Stepwise edits to a nanobody directed at an ASCH domain-containing protein

The target was an ASCH domain-containing protein from the TACK group, possibly a single domain of it.

Target sequence: MQKKLKFKGKYKEALISGRKKTTLRLSTELKPGDIVILEAGEEELGEAVIERVLDIRIEELTDKHAAEDGFSSKAELLRELKSIYGSSVLREGTRLKLIKFELRKGEVGEK

Starting nanobody, numbered sequentially rather than by an antibody scheme: EVQLVESGGGVVQPGGSLRLSCVASRIGGRIASMAWYRQTPGNQRDWLATILRSGSAIYADSVKGRFTVSRDNAKNTVYLQMNSLRPEDTALYYCRDVRHDYWGQGTLVTVSS

Modelled complex:
Amino acid sequence: MQKKLKFKGKYKEALISGRKKTTLRLSTELKPGDIVILEAGEEELGEAVIERVLDIRIEELTDKHAAEDGFSSKAELLRELKSIYGSSVLREGTRLKLIKFELRKGEVGEK
Amino acid sequence: EVQLVESGGGVVQPGGSLRLSCVASRIGGRIASMAWYRQTPGNQRDWLATILRSGSAIYADSVKGRFTVSRDNAKNTVYLQMNSLRPEDTALYYCRDVRHDYWGQGTLVTVSS
């Protein structure tokens, strides 16, 4: 019933600090206003509210998108996407879901 | 199960204010995390704000600074205070129990001179 948004453990500090406030996924059923539990590795970080879900093509990504995703540059973001999804993700026209969220640390699942 | 009833909609001039209420009825429980949305004809519902069980609130950029969500747990009620209203705020306003995905029937807000 409570949806989770899962991340590699290496993103924990960036998520907690707010440096990473977006994620790029191939698909999602999440919608603005949804509440999820953020999980990094096996650790629940807290509840987050989904603020935006946008369609974006790979060629539209910018350094600003990369910064909000927790990376120092577009090049670094693209390397991570390739690592996760394979080189085909870099093909022009590839569609991604840009998910923006706000983490509220220490607020884990409603009873 | 939860039944949600919105109220407080009406006609108001631009620059005016309204306070919407959403009353939840449920056996033996407090309201959980609640959200407000609005919808114009032919469009999807737009998320406006969420208030967590703790009282912590998150807002869509389009309404930050003008709208405030609050809750009164003793009354199982969530409020949406809308200030500096504009004609483009005209819509049907819904509250939602986010965890269980229950929706109210909506209350109409019309902003016109």

Every structure was predicted and every binding outcome inferred from those predictions, with nothing measured.

The first trial introduced p.Ile58Val in CDR2 of the binder, where isoleucine lay against target Val49, Glu51 and Arg104. The predictions indicated that the edit probably improved binding greatly, and it became the baseline. Valine kept all three contacts and added target Glu102. Being one carbon shorter but still branched and nonpolar, it may have let CDR2 settle more closely against these strands.

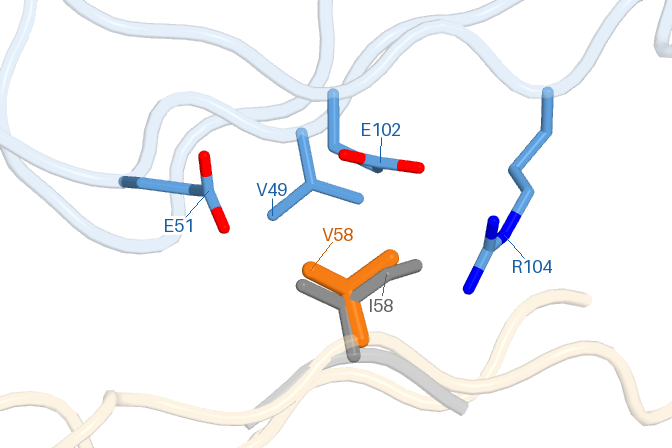
Close-up of p.Ile58Val with target Val49, Glu51, Glu102 and Arg104, showing the old side chain in gray, the new one in orange and target residues in blue. Each close-up shows one of several predicted models, with close polar atoms joined by dashes; the discussion ignores those that don't recur across predictions.

The second trial combined p.Ile31Leu + p.Tyr59Ile + p.Arg99Lys. In the binder, Ile31 (CDR1) had no stable contact, Tyr59 (CDR2) grazed target Glu51, and Arg99 (CDR3) rested on target Glu110 and Lys111, hydrogen-bonding to the backbone of the latter. With these edits, the predicted verdict was improvement, and all three were carried into the baseline. Positions 31 and 59 interacted as before, while Lys99 hydrogen-bonded to the backbone of both loop residues. That extra bond may have helped, but no edit was tested separately.

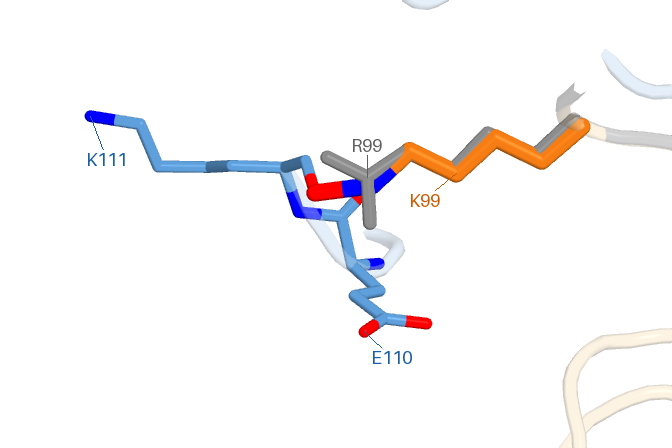
Close-up of p.Arg99Lys with target Glu110 and Lys111.

The third trial, p.Val98Met, replaced a CDR3 valine that sat on target Asp34 and Ile35. Predicted binding deteriorated sharply, and the baseline stood. The binder shifted its pose, and Met98 formed a backbone-to-backbone hydrogen bond with target Glu47 in place of the original contacts. The long, flexible side chain presumably did not fit where compact valine had.

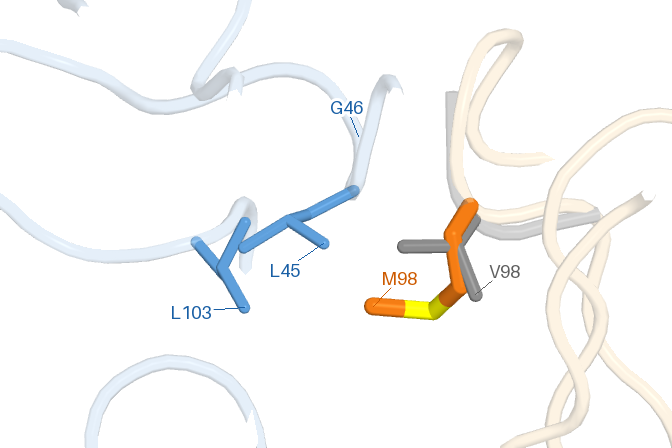
Close-up of p.Val98Met with target Leu45, Gly46 and Leu103, with the old binder laid onto the new pose.

The fourth trial made p.Ala32Arg + p.Ala57Thr + p.Val98Asn. Binder Ala32 (CDR1) brushed target Glu110, the backbone of Ala57 (CDR2) hydrogen-bonded to target Arg104, and Val98 covered target Asp34 and Ile35. The computed call was much worse, and the set was dropped. Arg32 gained a salt bridge to Glu110, and Thr57 preserved the backbone bond. Asn98 bonded to the backbone of target Gly33 and still touched Ile35, but lost Asp34. The new polar contacts apparently did not offset the cost, which this trial could not assign to one edit.

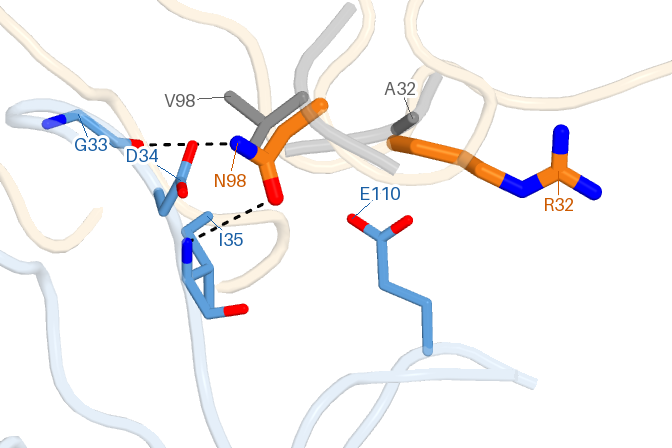
Close-up of p.Val98Asn + p.Ala32Arg with target Gly33, Asp34, Ile35 and Glu110.

The fifth trial applied p.Arg96Phe to the CDR3 arginine that formed a salt bridge with target Asp34. Versus the baseline, the variant was predicted to bind far worse and was not kept. It could not be placed reliably on the target. An uncharged ring cannot pair with a carboxylate, so loss of the salt bridge was a likely cause.

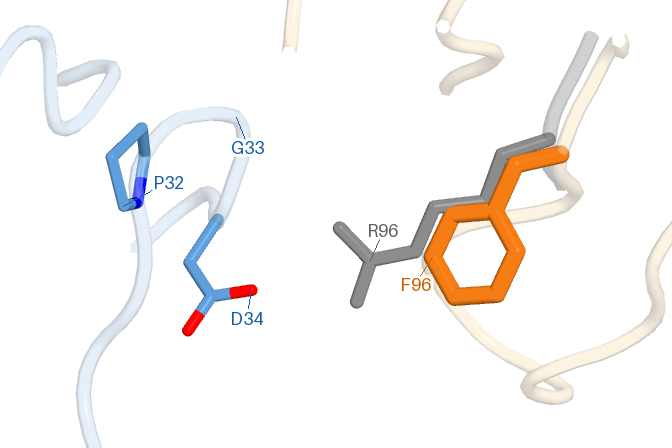
Close-up of p.Arg96Phe with target Pro32, Gly33 and Asp34.

The sixth trial tested p.Val98Asn alone, at the binder's contact with target Asp34 and Ile35. By prediction, this probably impaired binding severely, and valine stayed. No dependable pose emerged. This edit was therefore enough by itself for a loss like that in the fourth trial, perhaps because a polar amide is a poor partner for the hydrocarbon of Ile35.

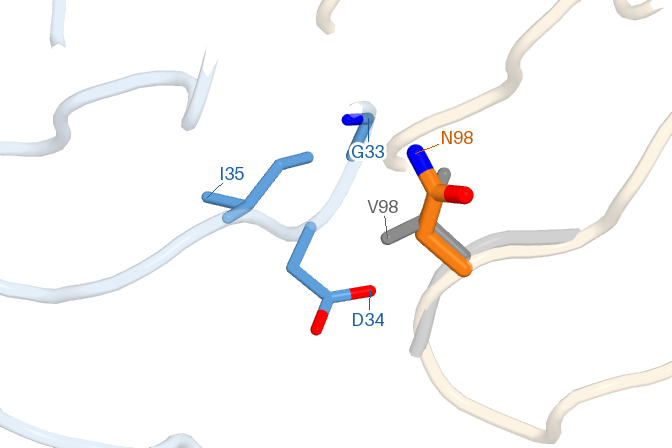
Close-up of p.Val98Asn with target Gly33, Asp34 and Ile35, with the variant laid onto the earlier pose.

The seventh trial, p.Leu52Glu, changed a CDR2 leucine that leaned on target Ile35 and Arg104. With glutamate there, the modelled verdict was heavy impairment, and the edit was discarded. The binder's placement became uncertain. Although Arg104 offered an opposite charge, a carboxylate would have suited neither nonpolar Ile35 nor the nearby target Glu47.

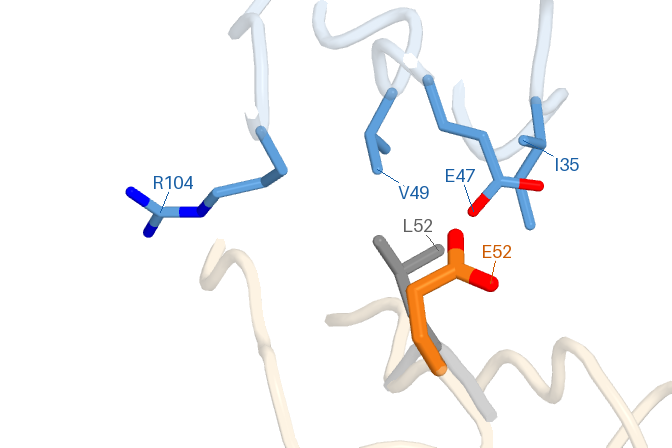
Close-up of p.Leu52Glu with target Ile35, Glu47, Val49 and Arg104, with the variant laid onto the earlier pose.

The eighth trial comprised p.Ala32Ile + p.Thr50Ile + p.Arg96Lys. Binder Ala32 lightly touched target Glu110, Thr50 (CDR2) sat against target Ile35 and Val49, and Arg96 paired with target Asp34. Expected binding fell steeply, leaving the baseline unchanged. The model settled on no clear pose. Isoleucine added bulk at position 50, and lysine kept the charge at position 96 with less reach, but their effects could not be separated from each other or from that of Ile32.

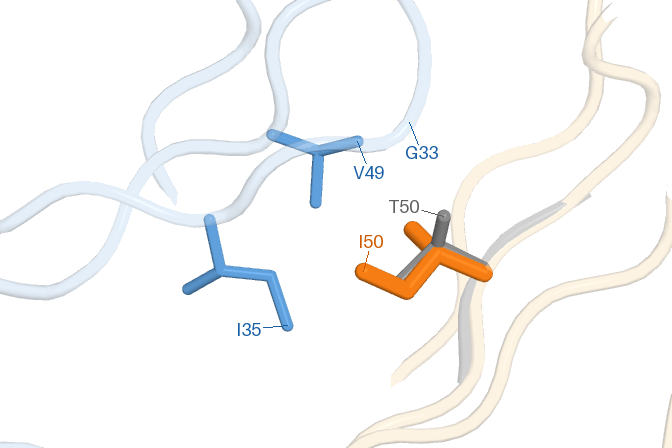
Close-up of p.Thr50Ile with target Gly33, Ile35 and Val49, with the variant laid onto the earlier pose.

The ninth trial joined p.Ser33Ile + p.Thr50Ser + p.Val58Gly. Binder Ser33 (CDR1) skimmed target Ile35, Thr50 met target Ile35 and Val49, and Val58 spanned target Val49, Glu51, Glu102 and Arg104. The predicted call was far worse, and none was retained. No trustworthy complex was obtained. Serine and glycine both removed carbon from over Val49, which may have hollowed out the interface, although the larger Ile33 could also have interfered.

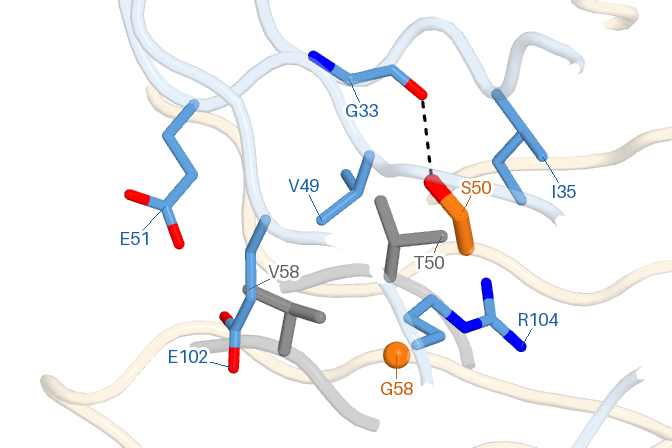
Close-up of p.Thr50Ser + p.Val58Gly with target Gly33, Ile35, Val49, Glu51, Glu102 and Arg104.

The tenth trial placed p.Leu52Val + p.Arg53Ala + p.Ala57Glu in CDR2. Leu52 contacted target Ile35 and Arg104, Arg53 lay along target Glu110, and the Ala57 backbone bonded to Arg104. Versus the baseline, the combination was computed to bind much more weakly and was set aside. Its pose was unresolved. Shortening two contacting side chains and adding negative charge near a surface with several glutamates were each plausible contributors.

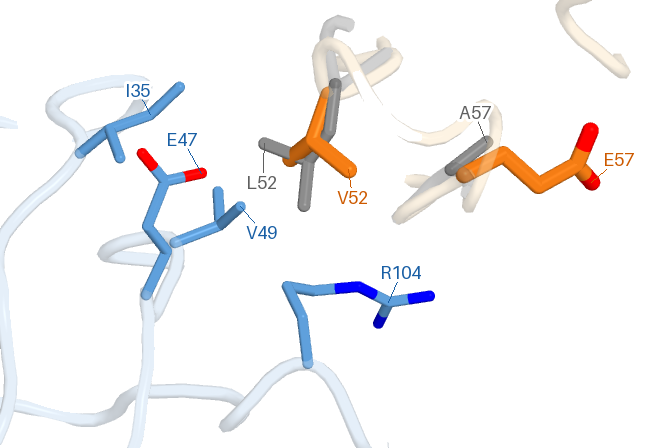
Close-up of p.Leu52Val + p.Ala57Glu with target Ile35, Glu47, Val49 and Arg104.

The eleventh trial made p.Leu52Arg, at the binder leucine lying on target Ile35 and Arg104. The modelling suggested that it probably weakened binding greatly, so leucine remained. Arg52 formed a salt bridge with target Glu47 and still touched Arg104, now bringing two positive charges together. It no longer covered Ile35, and binder Val98 lost target Asp34. Since neither charge was tolerated at position 52, the loss of nonpolar packing seemed the common cause.

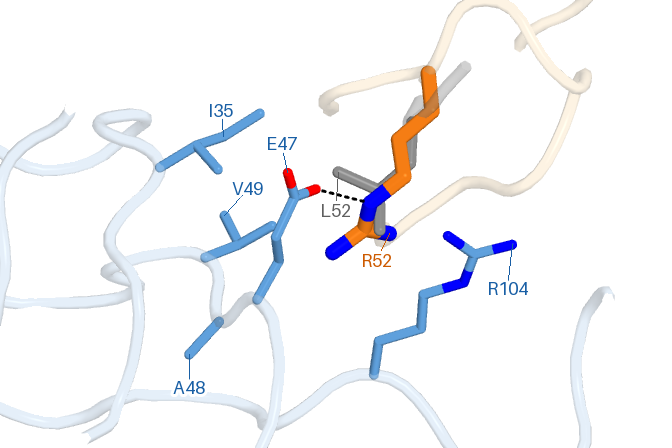
Close-up of p.Leu52Arg with target Ile35, Glu47, Ala48, Val49 and Arg104.

The twelfth trial, p.Thr50Phe, altered the binder threonine that faced target Ile35 and Val49. Once it was introduced, the predicted verdict was severe impairment, and it was not adopted. The binder had no reliable position. Phenylalanine matched the nonpolar character of the patch but was probably too large for the space.

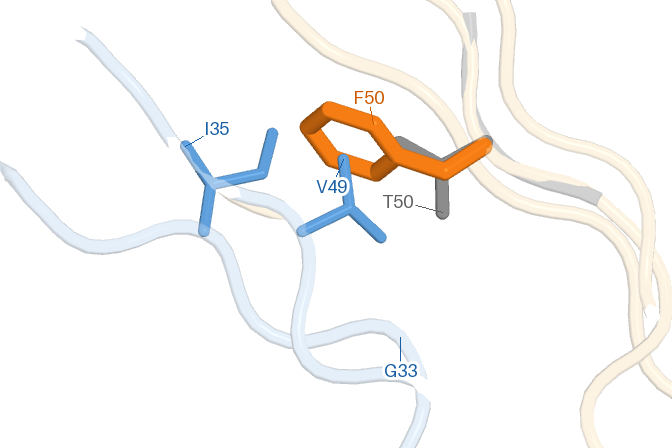
Close-up of p.Thr50Phe with target Gly33, Ile35 and Val49, with the variant laid onto the earlier pose.

The thirteenth trial introduced p.Leu52His where the binder's leucine met target Ile35 and Arg104. Modelled binding deteriorated markedly, and the baseline was retained. His52 hydrogen-bonded to target Glu47 and stayed against Arg104, but left Ile35. Binder Ser56 gained packing on Arg104, while the Ala57 backbone lost its bond to it. As with arginine, a polar link to Glu47 appeared to be a poor exchange for covering Ile35.

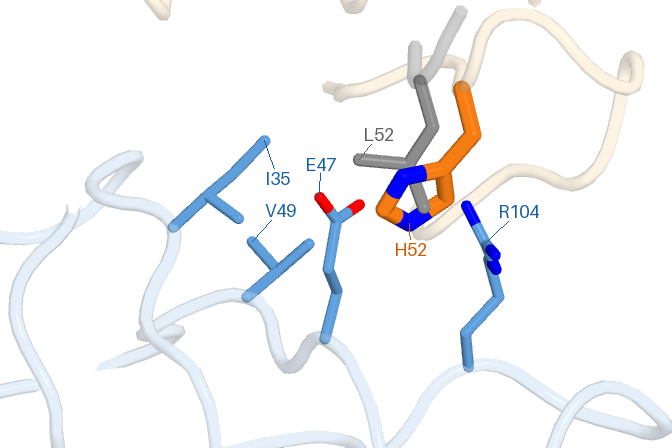
Close-up of p.Leu52His with target Ile35, Glu47, Val49 and Arg104.

The fourteenth trial, p.Val98Ile, added one carbon to the binder residue resting on target Asp34 and Ile35. The computed call was much worse, and the edit was rejected. Ile98 touched only Ile35, and the backbone bond from binder Ala57 to target Arg104 disappeared. The fit was apparently tight enough for even a conservative enlargement to disturb contacts elsewhere.

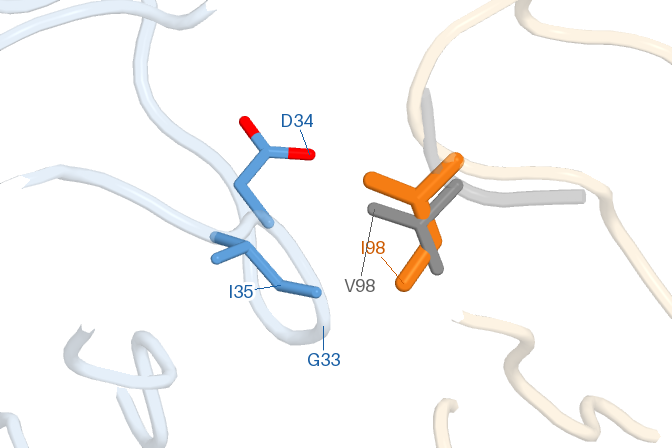
Close-up of p.Val98Ile with target Gly33, Asp34 and Ile35.

The fifteenth trial combined p.Arg53His + p.Ser56Arg + p.Val98Leu. Binder Arg53 rested on target Glu110, Ser56 (CDR2) hydrogen-bonded to target Arg104, and Val98 contacted target Asp34 and Ile35. Versus the baseline, the variant was expected to bind far worse and was not carried forward. His53 only brushed target Glu47. Arg56 bonded to the backbone of target Lys105 but lay against the like-charged Arg104, and Leu98 kept only Ile35. Each edit gave up an existing interaction, so any could have contributed.

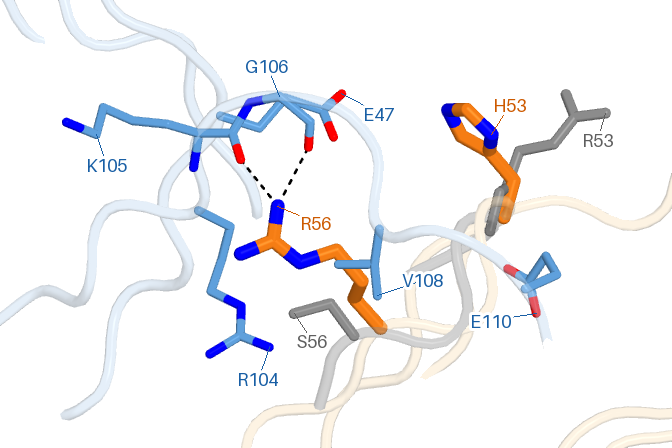
Close-up of p.Ser56Arg + p.Arg53His with target Glu47, Arg104, Lys105, Gly106, Val108 and Glu110.

The sixteenth trial applied p.Arg96Tyr to the binder's salt-bridge partner for target Asp34. According to the predictions, it probably impaired binding heavily, and arginine stayed. No convincing pose was found. Tyrosine can donate a hydrogen bond, yet it fared much as phenylalanine had, consistent with a need for positive charge or with poor tolerance of a rigid ring.

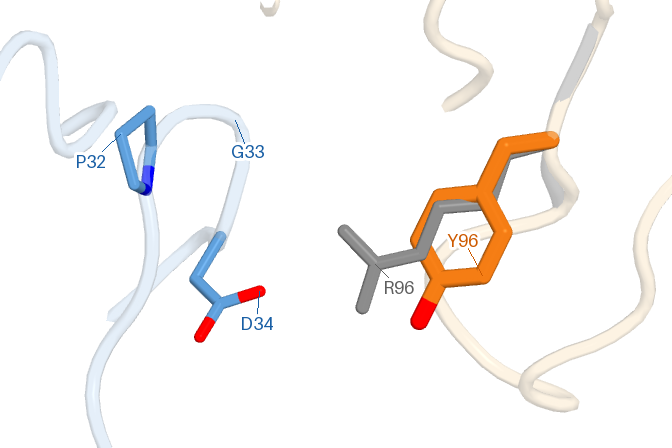
Close-up of p.Arg96Tyr with target Pro32, Gly33 and Asp34, with the variant laid onto the earlier pose.

The seventeenth trial, p.Arg53Thr, replaced the CDR2 arginine lying along target Glu110. With threonine in place, the predicted verdict was impairment, though milder than the preceding losses, and the baseline held. Thr53 made no lasting contact with the target, presumably being too short to reach that loop.

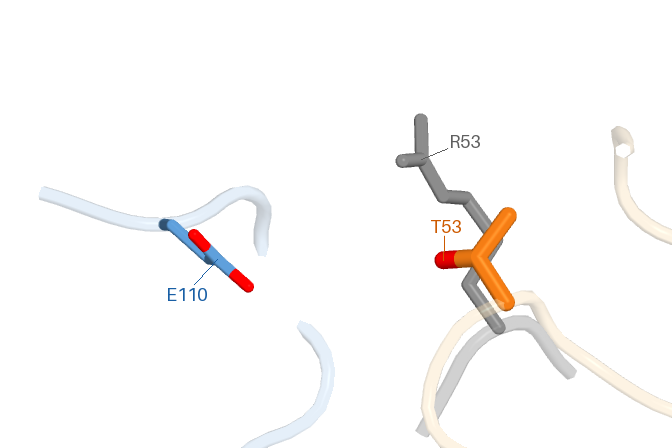
Close-up of p.Arg53Thr with target Glu110.

The eighteenth trial made p.Arg53Ser at the same binder contact with target Glu110. Predicted binding declined, again less drastically, and the edit was dropped. Ser53 only grazed target Glu107. Both small neutral residues lost Glu110, suggesting that arginine's length, and perhaps its charge, gave useful support at the edge of the interface.

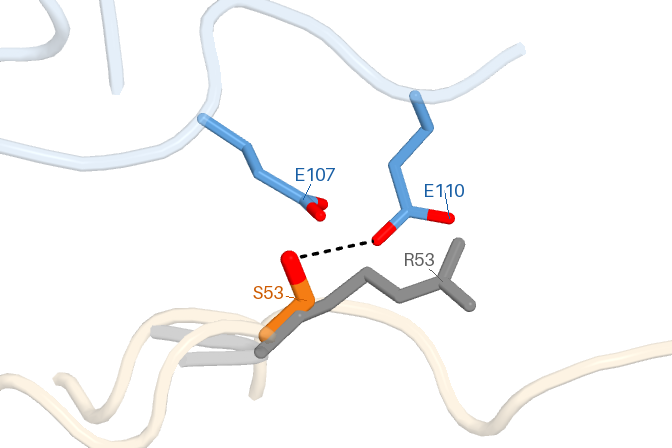
Close-up of p.Arg53Ser with target Glu107 and Glu110.

The nineteenth trial tested p.Thr50Ile alone, at the binder position facing target Ile35 and Val49. The modelled call was far worse, and threonine was kept. The complex could not be modelled with confidence, so this edit sufficed for a loss like that in the eighth trial. Together with phenylalanine, it suggested little room for a larger side chain, although a role for the threonine hydroxyl was not excluded.

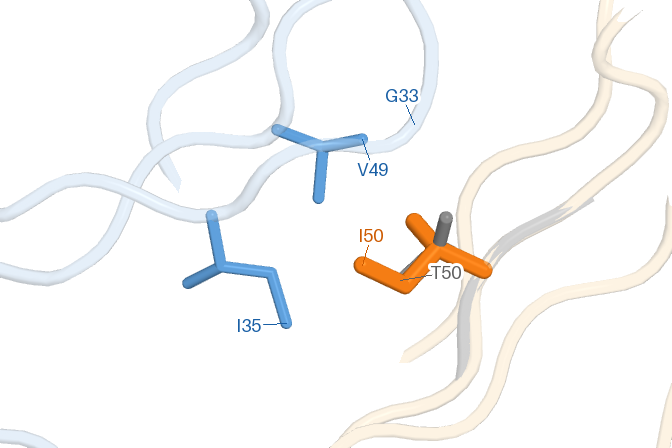
Close-up of p.Thr50Ile with target Gly33, Ile35 and Val49, with the variant laid onto the earlier pose.

The best design overall came from the second trial and carried p.Ile31Leu + p.Ile58Val + p.Tyr59Ile + p.Arg99Lys. Its interface was modelled with confidence, and it was predicted to bind far better than the starting nanobody.

Final sequence: EVQLVESGGGVVQPGGSLRLSCVASRIGGRLASMAWYRQTPGNQRDWLATILRSGSAVIADSVKGRFTVSRDNAKNTVYLQMNSLRPEDTALYYCRDVKHDYWGQGTLVTVSS

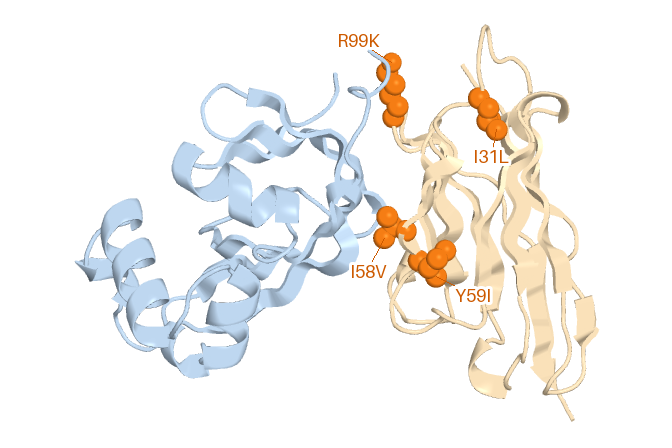
The whole final complex, with the target in pale blue, the binder in pale orange and side chains that differ from the start as orange spheres.

Overall, the predictions favored closely fitted side chains over the target strands bearing Ile35 and Val49: on the binder, small threonine at position 50, nonpolar leucine at 52, and compact valines at 58 and 98. Around these, they favored Arg96 paired with target Asp34 and a long Arg53 reaching target Glu110. Lys99 bonded to the backbone of target Glu110 and Lys111, although its benefit was not isolated, and Ser56 and the Ala57 backbone held target Arg104. The framework also took part through residues that were never edited. Tyr37 bonded to the backbone of target Pro32, Trp47 covered target Pro32, Gly33, Val49 and Glu51, and Asp61 paired with target Lys100 despite lying near the like-charged Glu51.

The predictions disfavored added bulk at binder positions 50 and 98, a polar amide at 98, charged or polar residues at 52, aromatic rings at 96 and short side chains at 53. New salt bridges and hydrogen bonds did not rescue any variant that gave up the close packing on target Asp34 or Ile35.